User: The target is a response regulator from Candidatus Azambacteria.

Target sequence: MDKKTILIIEDEQYHRQVLEKILVQNNFFAVSAPDGYEGLKKIFELKPDLIILDILLPGLSGFAVLEKLRAAEETKKLKVVILSNLGDDYDVKKGMALGIEYYFVKANWTPQQIVDKIKEILK

Starting minibinder: NPLEAKLQAAYVETRKALRIVMERVDADGGKNPKDAARYARLLPKIKALMKALPIVRAEIERERRRRQ

Co-folded model of the target and the binder:
Amino acid sequence: MDKKTILIIEDEQYHRQVLEKILVQNNFFAVSAPDGYEGLKKIFELKPDLIILDILLPGLSGFAVLEKLRAAEETKKLKVVILSNLGDDYDVKKGMALGIEYYFVKANWTPQQIVDKIKEILK
Amino acid sequence: NPLEAKLQAAYVETRKALRIVMERVDADGGKNPKDAARYARLLPKIKALMKALPIVRAEIERERRRRQ
């Protein structure tokens, strides 16, 4: 079976490194981008199996990234999970309306718990 | 606790302003420079508040446990 490719869009280097490490340990290909513009380039280049998307990004917000990928035929069905410190009902409803698979509020989930949920989503 | 209440009020106000400007920036792709600049100023402020609140709340809980 081919390994699944996970793209991480997150501006804080430590957070990217933690997620990359645990994803690799769990037999995923992990790629990351530090902002929404680079994230968009990699989305269209890689068509990853799943995107881990932060909302609080410099330049383009994660919601803008998500809107752009949903508007394009070649990316509109890509699987997205949000992983963000923003966790109010407003933010969650906005993500759900844009067709995300799941909304993780960072404070509520360990990295291994996030990976376990991603495995479930990708089954 | 007066510090926690002050930080929470600042968080609520900053988050409200952030949502408004984020929606504007997202809607026009960042082409309005005043909105883009406001988003750039609010982003580190909200991140700082999101880091500070758990620290203050943990200290309040630690003090509450000592008094029990």
């Amino acid at each position: 079976m081919d390994k699944k490719t996970i793209l991480i869009i997150e501006d804080e280097q430590y957070h990217r490194q933690v997620l990359e490490k645990i994803l690799v340990q769990n037999n995923f290909f992990a790629v990351s981008a530090p902002d929404g513009y680079e994230g968009l380039k990699k989305i269209f280049e890689l068509k990853p199996d799943l995107i881990i998307l932060d909302i609080l990004l410099p330049g383009l917000s994660g919601f803008a990234v998500l809107e752009k990928l949903r508007a394009a035929e070649e990316t509109k069905k890509l699987k997205v999970v949000i992983l963000s410190n923003l966790g109010d009902d407003y933010d969650v409803k906005k993500g759900m309306a844009l067709g995300i698979e799941y909304y993780f509020v960072k404070a509520n989930w360990t990295p291994q718990q996030i990976v376990d949920k991603i495995k479930e989503i990708l089954k | 606790n007066p510090l926690e209440a002050k930080l929470q009020a600042a968080y609520v106000e900053t988050r409200k302003a952030l949502r408004i400007v984020m929606e504007r920036v997202d809607a026009d792709g960042g082409k309005n420079p005043k909105d883009a600049a406001r988003y750039a100023r609010l982003l580190p402020k909200i991140k700082a508040l999101m880091k500070a609140l758990p620290i203050v709340r943990a200290e309040i809980e630690r003090e509450r446990r000592r008094r029990q």

All structures and changes in binding here are predictions, not measurements.

Would the binder bind better or worse after Lys51Glu?

Model: Neither; predicted binding is similar, so the starting design remains the incumbent. Lys51, on the binder's second helix, only grazes target Glu12, and glutamate finds no steady partner. There seems to be little to lose here.

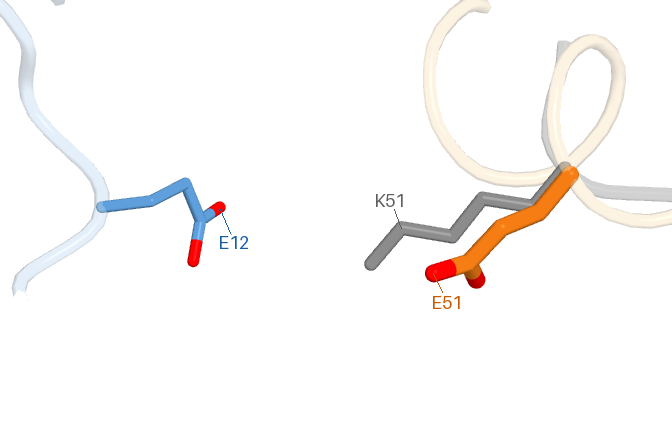
Lys51Glu near target Glu12, with the old side chain gray, the new one orange and target residues blue. Dashes in these pictures mark polar contacts in a single prediction; a bond that most other predictions lack is treated as absent in the text.

User: Where does the Arg19Lys variant stand relative to the incumbent?

Model: Level with it in the predictions, so it is not kept. Arg19, on the binder's first helix, forms salt bridges with target Asp88 and Asp91 and rests against Tyr90. Lysine retains only the tyrosine contact, suggesting that those bridges add little overall.

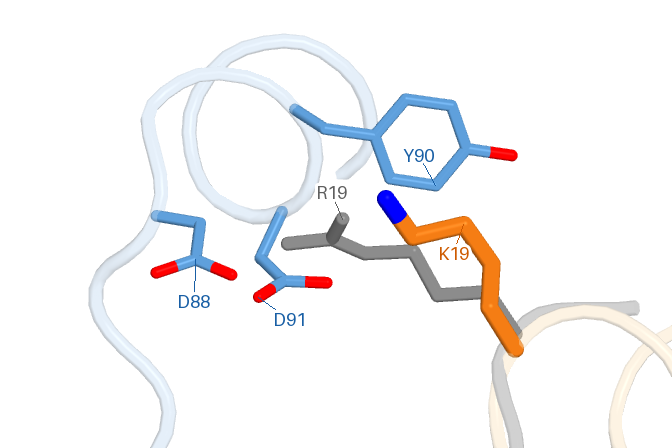
Arg19Lys with target Asp88, Tyr90 and Asp91.

User: Is the Glu23Ala variant a stronger binder or a weaker one?

Model: Neither; it is expected to bind equivalently, and the incumbent stays. Alanine gives up the hydrogen bond from this first-helix position to target Tyr90, which appears dispensable.

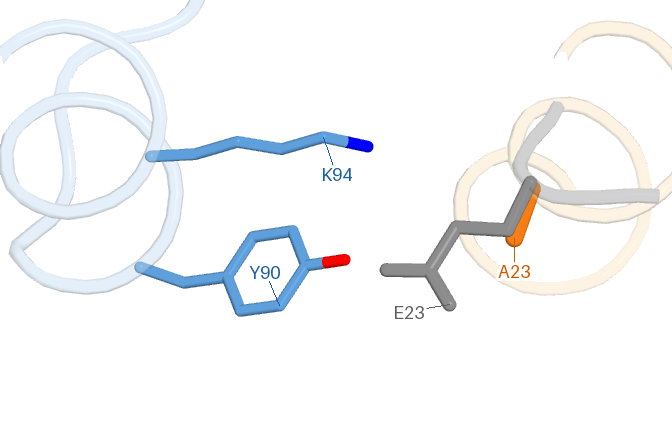
Glu23Ala with target Tyr90 and Lys94.

User: Would binding be better or worse after Met50Leu?

Model: Better, by prediction, and this variant becomes the incumbent. On the second helix, methionine touches target Leu56 and Asn85, while leucine keeps only Asn85. Around target Asp88, binder Tyr11 gains a hydrogen bond, Arg15 loses its packing and Arg19 loses a salt bridge. These mixed changes do not clearly explain the gain, though leucine is less flexible and may cost less to hold in place.

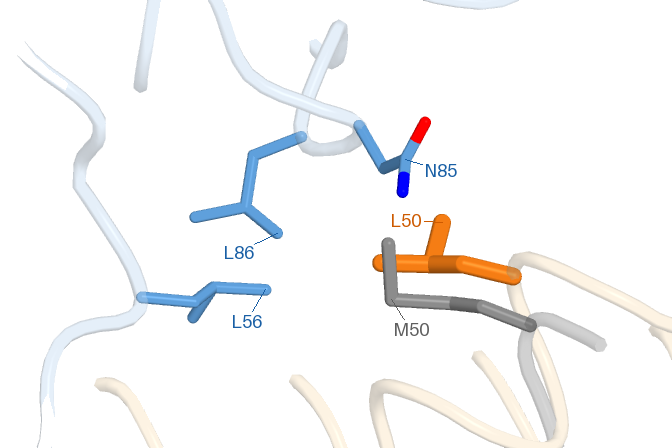
Met50Leu with target Leu56, Asn85 and Leu86.

User: Where does Tyr39Arg place against the new incumbent?

Model: Behind it in predicted binding, so tyrosine stays. This second-helix residue hydrogen-bonds to the backbone of target Leu57 and lies against Pro58. Arginine bonds to the backbones of both Leu57 and Gly59 but loses the proline contact. Binder Met22 and Glu23 also lose contacts with target Ser61 and Tyr90, respectively. An extra hydrogen bond apparently cannot make up for the ring's fit.

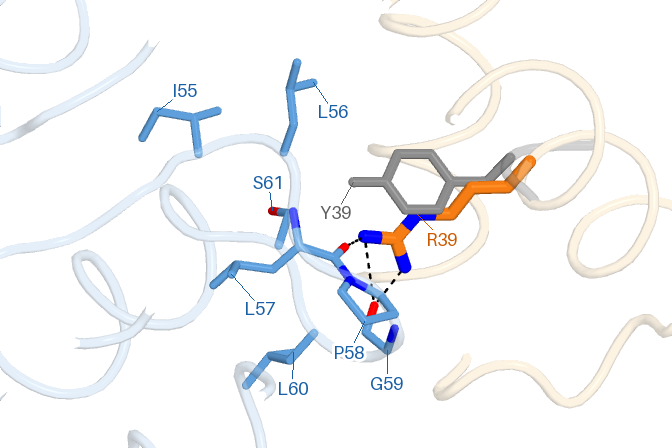
Tyr39Arg beside the target stretch from Ile55 to Ser61.

User: Does Leu50Lys make a stronger binder or a weaker one?

Model: A far weaker one, as modelled, so leucine stays. Lysine still meets target Asn85, but binder Ile46 loses its packing against target Leu56, and binder Tyr11 loses its bond to target Asp88, although binder Arg19 regains its bridge there. A likely cost is taking a charged group partly out of water at a site suited to nonpolar side chains.

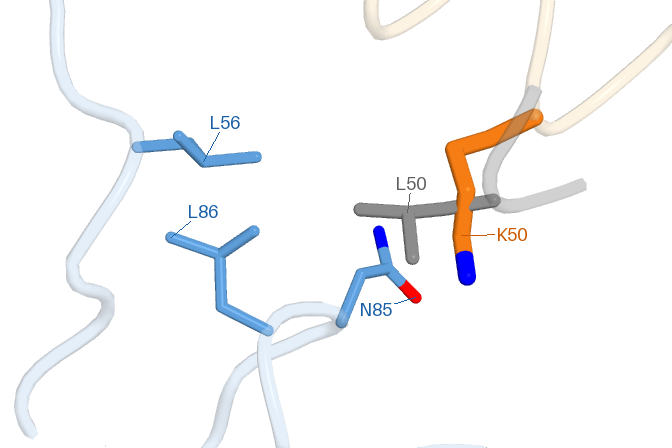
Leu50Lys with target Leu56, Asn85 and Leu86.

User: Would the binder do better or worse with Asp26Ser?

Model: Neither; computed binding is similar, and aspartate is retained. From the first helix, it hydrogen-bonds to the side chain and backbone of target Ser61 and touches Ala64. Serine keeps only the Ala64 contact, while binder Tyr39 gains packing against target Leu57. Either the bonds matter little or the new packing offsets their loss.

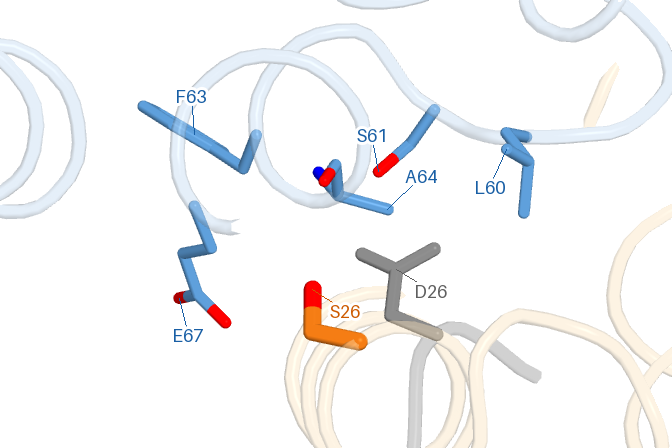
Asp26Ser with target Ser61, Ala64 and their neighbours.

User: How does the Met22His variant compare with the incumbent?

Model: It falls far behind in predicted binding and is dropped. Both side chains touch target Ser61 from the first helix, and binder Arg19 even regains its bridge to target Asp88, so the contacts do not explain the loss. In the starting design, methionine also reaches target Ile55 and Phe63, and a rigid, polar ring may suit that greasy neighbourhood poorly.

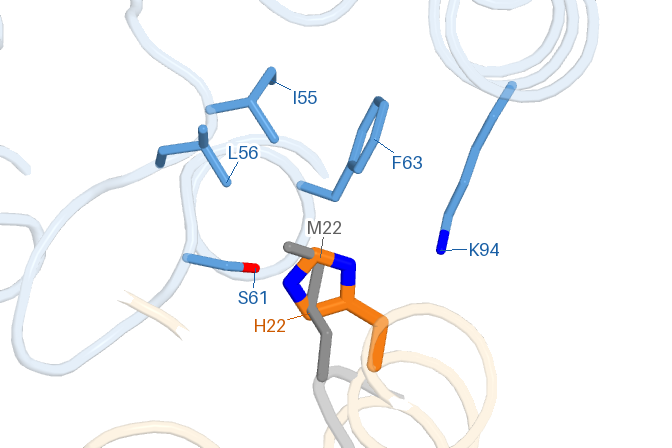
Met22His with target Ile55, Leu56, Ser61, Phe63 and Lys94.

User: Which describes the Leu18Phe variant, stronger or weaker?

Model: Stronger, the predictions say, so it is carried forward with Met50Leu. Leucine on the first helix hardly reaches target Leu56, whereas the larger phenylalanine settles against it, plausibly burying more nonpolar surface. Elsewhere, binder Arg19 gains bridges to target Asp88 and Asp91, binder Arg15 trades contacts with target Leu86 and Asp91 for packing against Asp88, and binder Lys47 loses a bond to the backbone of target Leu56.

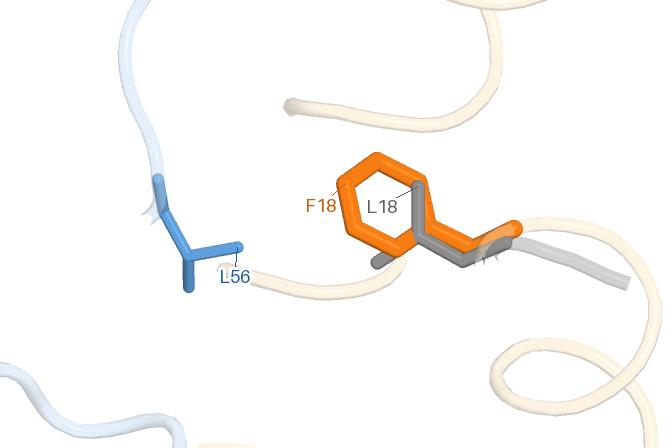
Leu18Phe beside target Leu56.

User: Is binding better or worse after Lys51Arg?

Model: Neither, as computed, so lysine stays. In this incumbent it forms a salt bridge with target Glu12, while arginine makes no lasting contact. Together with the glutamate variant, this suggests that the position contributes little.

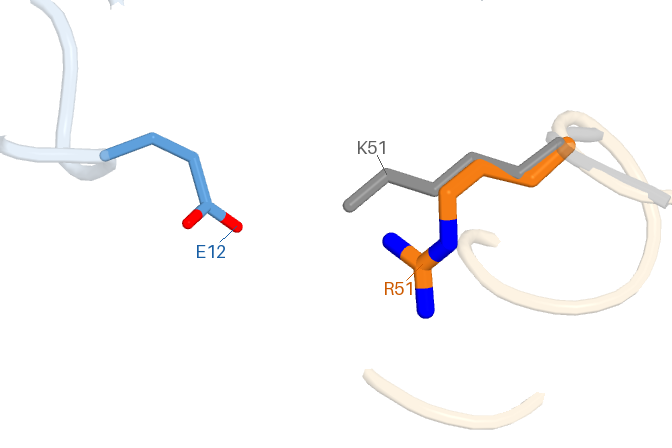
Lys51Arg near target Glu12.

User: Where does Leu43Glu stand against the incumbent?

Model: Behind it in modelled binding, and it is set aside. Leucine on the second helix nestles against target Leu56 and Pro58. Glutamate loses that packing and brings a negative charge close to target Asp11. Other contacts shift both ways, but lost nonpolar contact and charge repulsion are the likely causes.

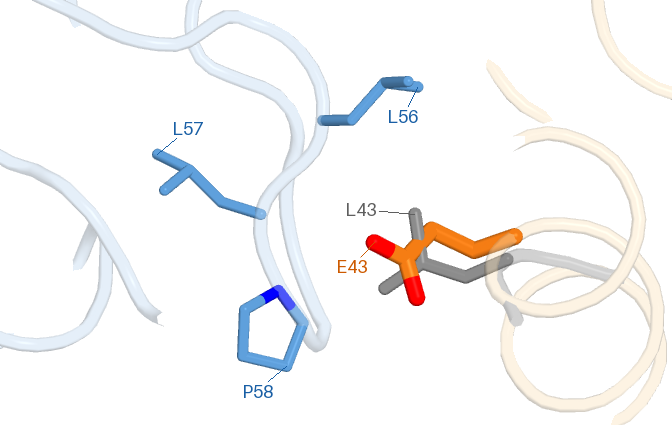
Leu43Glu with target Leu56, Leu57 and Pro58.

User: Is the Glu23Leu variant stronger or weaker?

Model: Neither; its predicted binding is equivalent, so the incumbent holds. The hydrogen bond to target Tyr90 disappears, and leucine merely brushes target Lys94. As with alanine, the bond seems unnecessary, and the added nonpolar bulk finds little to cover.

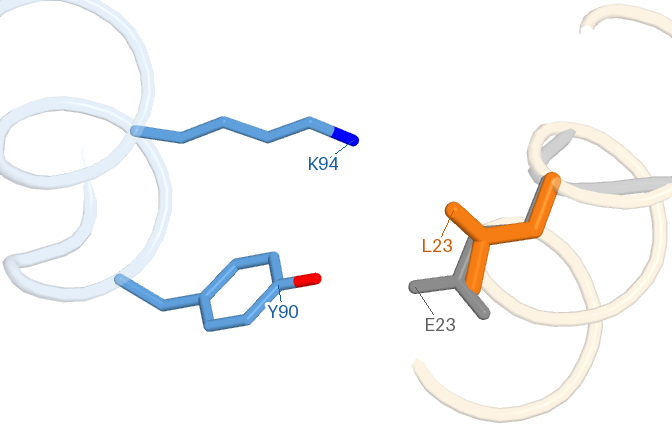
Glu23Leu with target Tyr90 and Lys94.

User: Would the binder bind better or worse after Tyr39Met?

Model: Worse, according to the prediction, so tyrosine is kept. It bonds to the backbone of target Leu57 and lies across Pro58 and Gly59, while methionine only skims Leu57 and Gly59. Binder Lys47 recovers its backbone bond to target Leu56, apparently without compensating. Both replacements of Tyr39 suggest that this target loop favors a flat ring with a hydrogen-bonding tip.

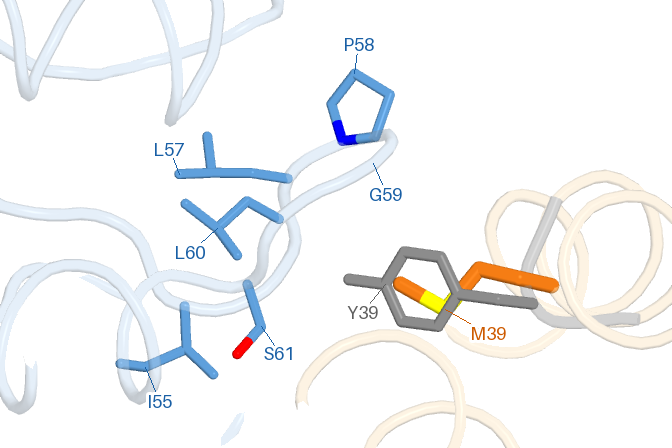
Tyr39Met with target Leu57, Pro58, Gly59 and their neighbours.

User: Where does the Ala48Gly variant land?

Model: Level with the incumbent in expected binding, and it is not adopted. Neither residue makes steady contact with the target from this second-helix position. Glycine can destabilize a helix, but no clear penalty shows here.

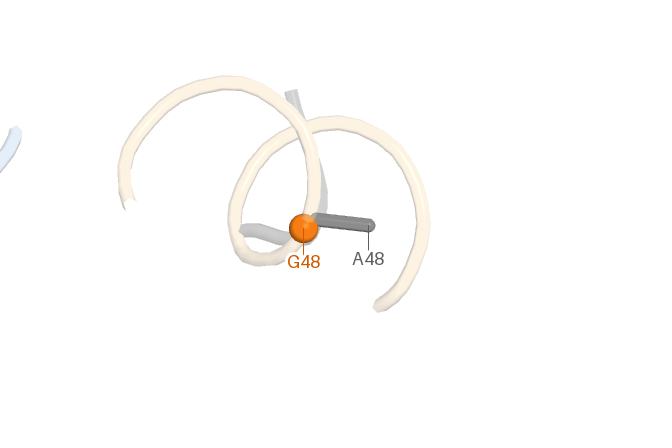
Ala48Gly, with no target residue close enough to draw.

User: Does Arg19Met give a stronger binder or a weaker one?

Model: A stronger one in the predictions, and it becomes the incumbent. Methionine gives up the bridges to target Asp88 and Asp91 but stays against Tyr90, while binder Arg15 picks up a bridge to Asp91. Lysine also kept the tyrosine contact, without a gain, so the benefit may come from placing an uncharged side chain against the ring and leaving the aspartates to Arg15.

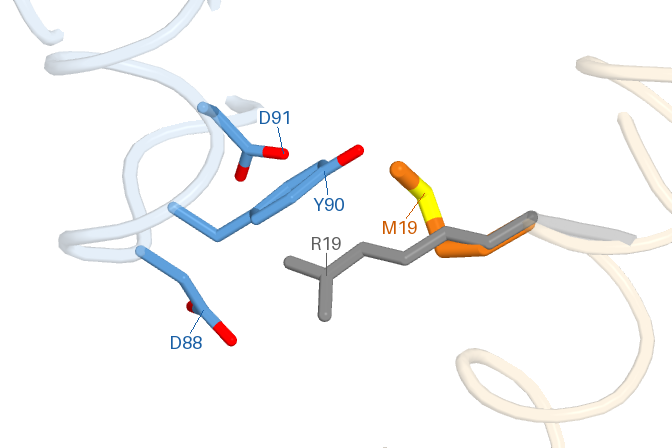
Arg19Met with target Asp88, Tyr90 and Asp91.

User: Would binding be better or worse with Asp26Arg?

Model: Worse, as modelled, so aspartate stays. Arginine keeps contact with target Ala64 and adds a salt bridge to Glu67, but loses the bonds to Ser61. The backbone of binder Gly29 also loses its bond to target Tyr37. Since serine shed the Ser61 bonds without a clear cost, arginine's bulk or the disturbed loop contact may be the problem.

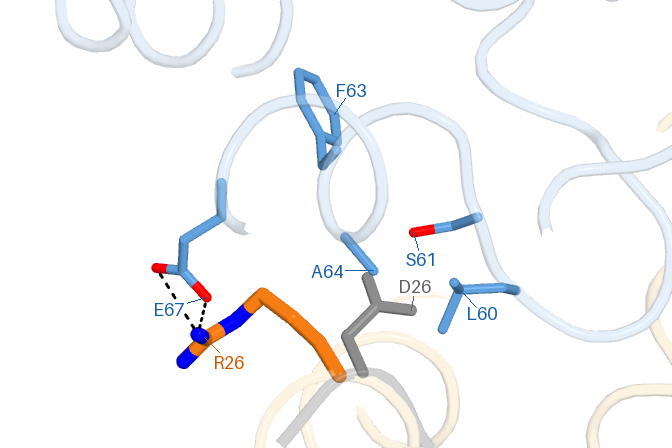
Asp26Arg with target Ser61, Ala64, Glu67 and their neighbours.

User: Where does Met22Gln stand relative to the incumbent?

Model: Far behind in predicted binding, so methionine remains. It touches target Ser61 and Phe63, whereas glutamine keeps only Ser61. Glutamine is similar in length and flexibility but polar, so this result and the histidine variant both point to a need for nonpolar character.

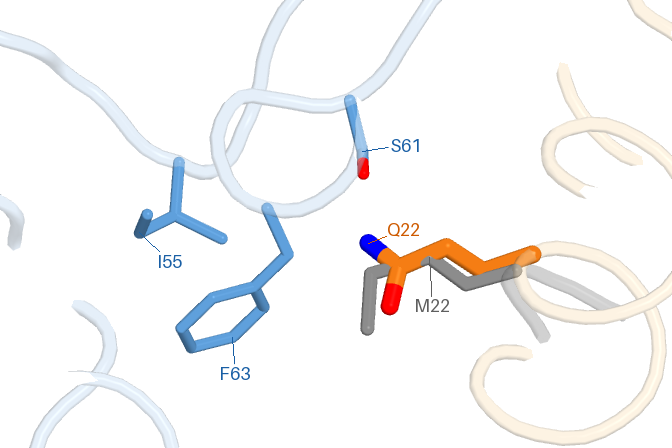
Met22Gln with target Ile55, Ser61 and Phe63.

User: Which design is best overall?

Model: The one carrying Leu18Phe, Arg19Met and Met50Leu. It is predicted to bind far better than the start, and its interface is modelled with confidence.

Final sequence: NPLEAKLQAAYVETRKAFMIVMERVDADGGKNPKDAARYARLLPKIKALLKALPIVRAEIERERRRRQ

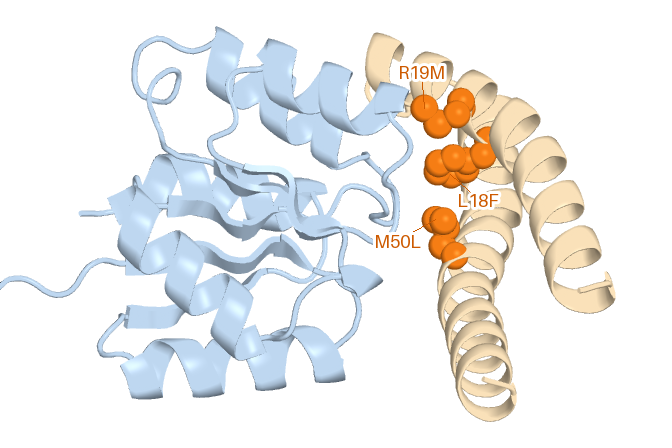
The final complex, with the target pale blue, the binder pale orange and side chains that differ from the start as orange spheres.

User: What does this target want from a binder?

Model: The predictions favor nonpolar cover for the target's Leu56, Pro58 and Phe63. On the binder, that means an aromatic ring at position 18, methionine at 22, leucine at 43, and tyrosine at 39, which combines packing with a bond to the target backbone. They also favor leucine at binder position 50, against target Asn85 and Leu86, and methionine at 19, against target Tyr90.

Polar contacts accompany this packing: binder Tyr11 and Arg15 meet target Asp88, Arg15 also pairs with Asp91, and binder Lys47 pairs with target Asp11 and Glu12, though no variant tests these binder residues directly. Binder positions 23, 48 and 51 tolerate the replacements tried, and 26 accepts a small polar residue, either aspartate or serine.

The predictions argue most strongly against polar side chains at 22 and lysine at 50. They also disfavor an acid at 43, arginine at 26 and losing the ring at 39, even when the replacement brings a new salt bridge or hydrogen bond.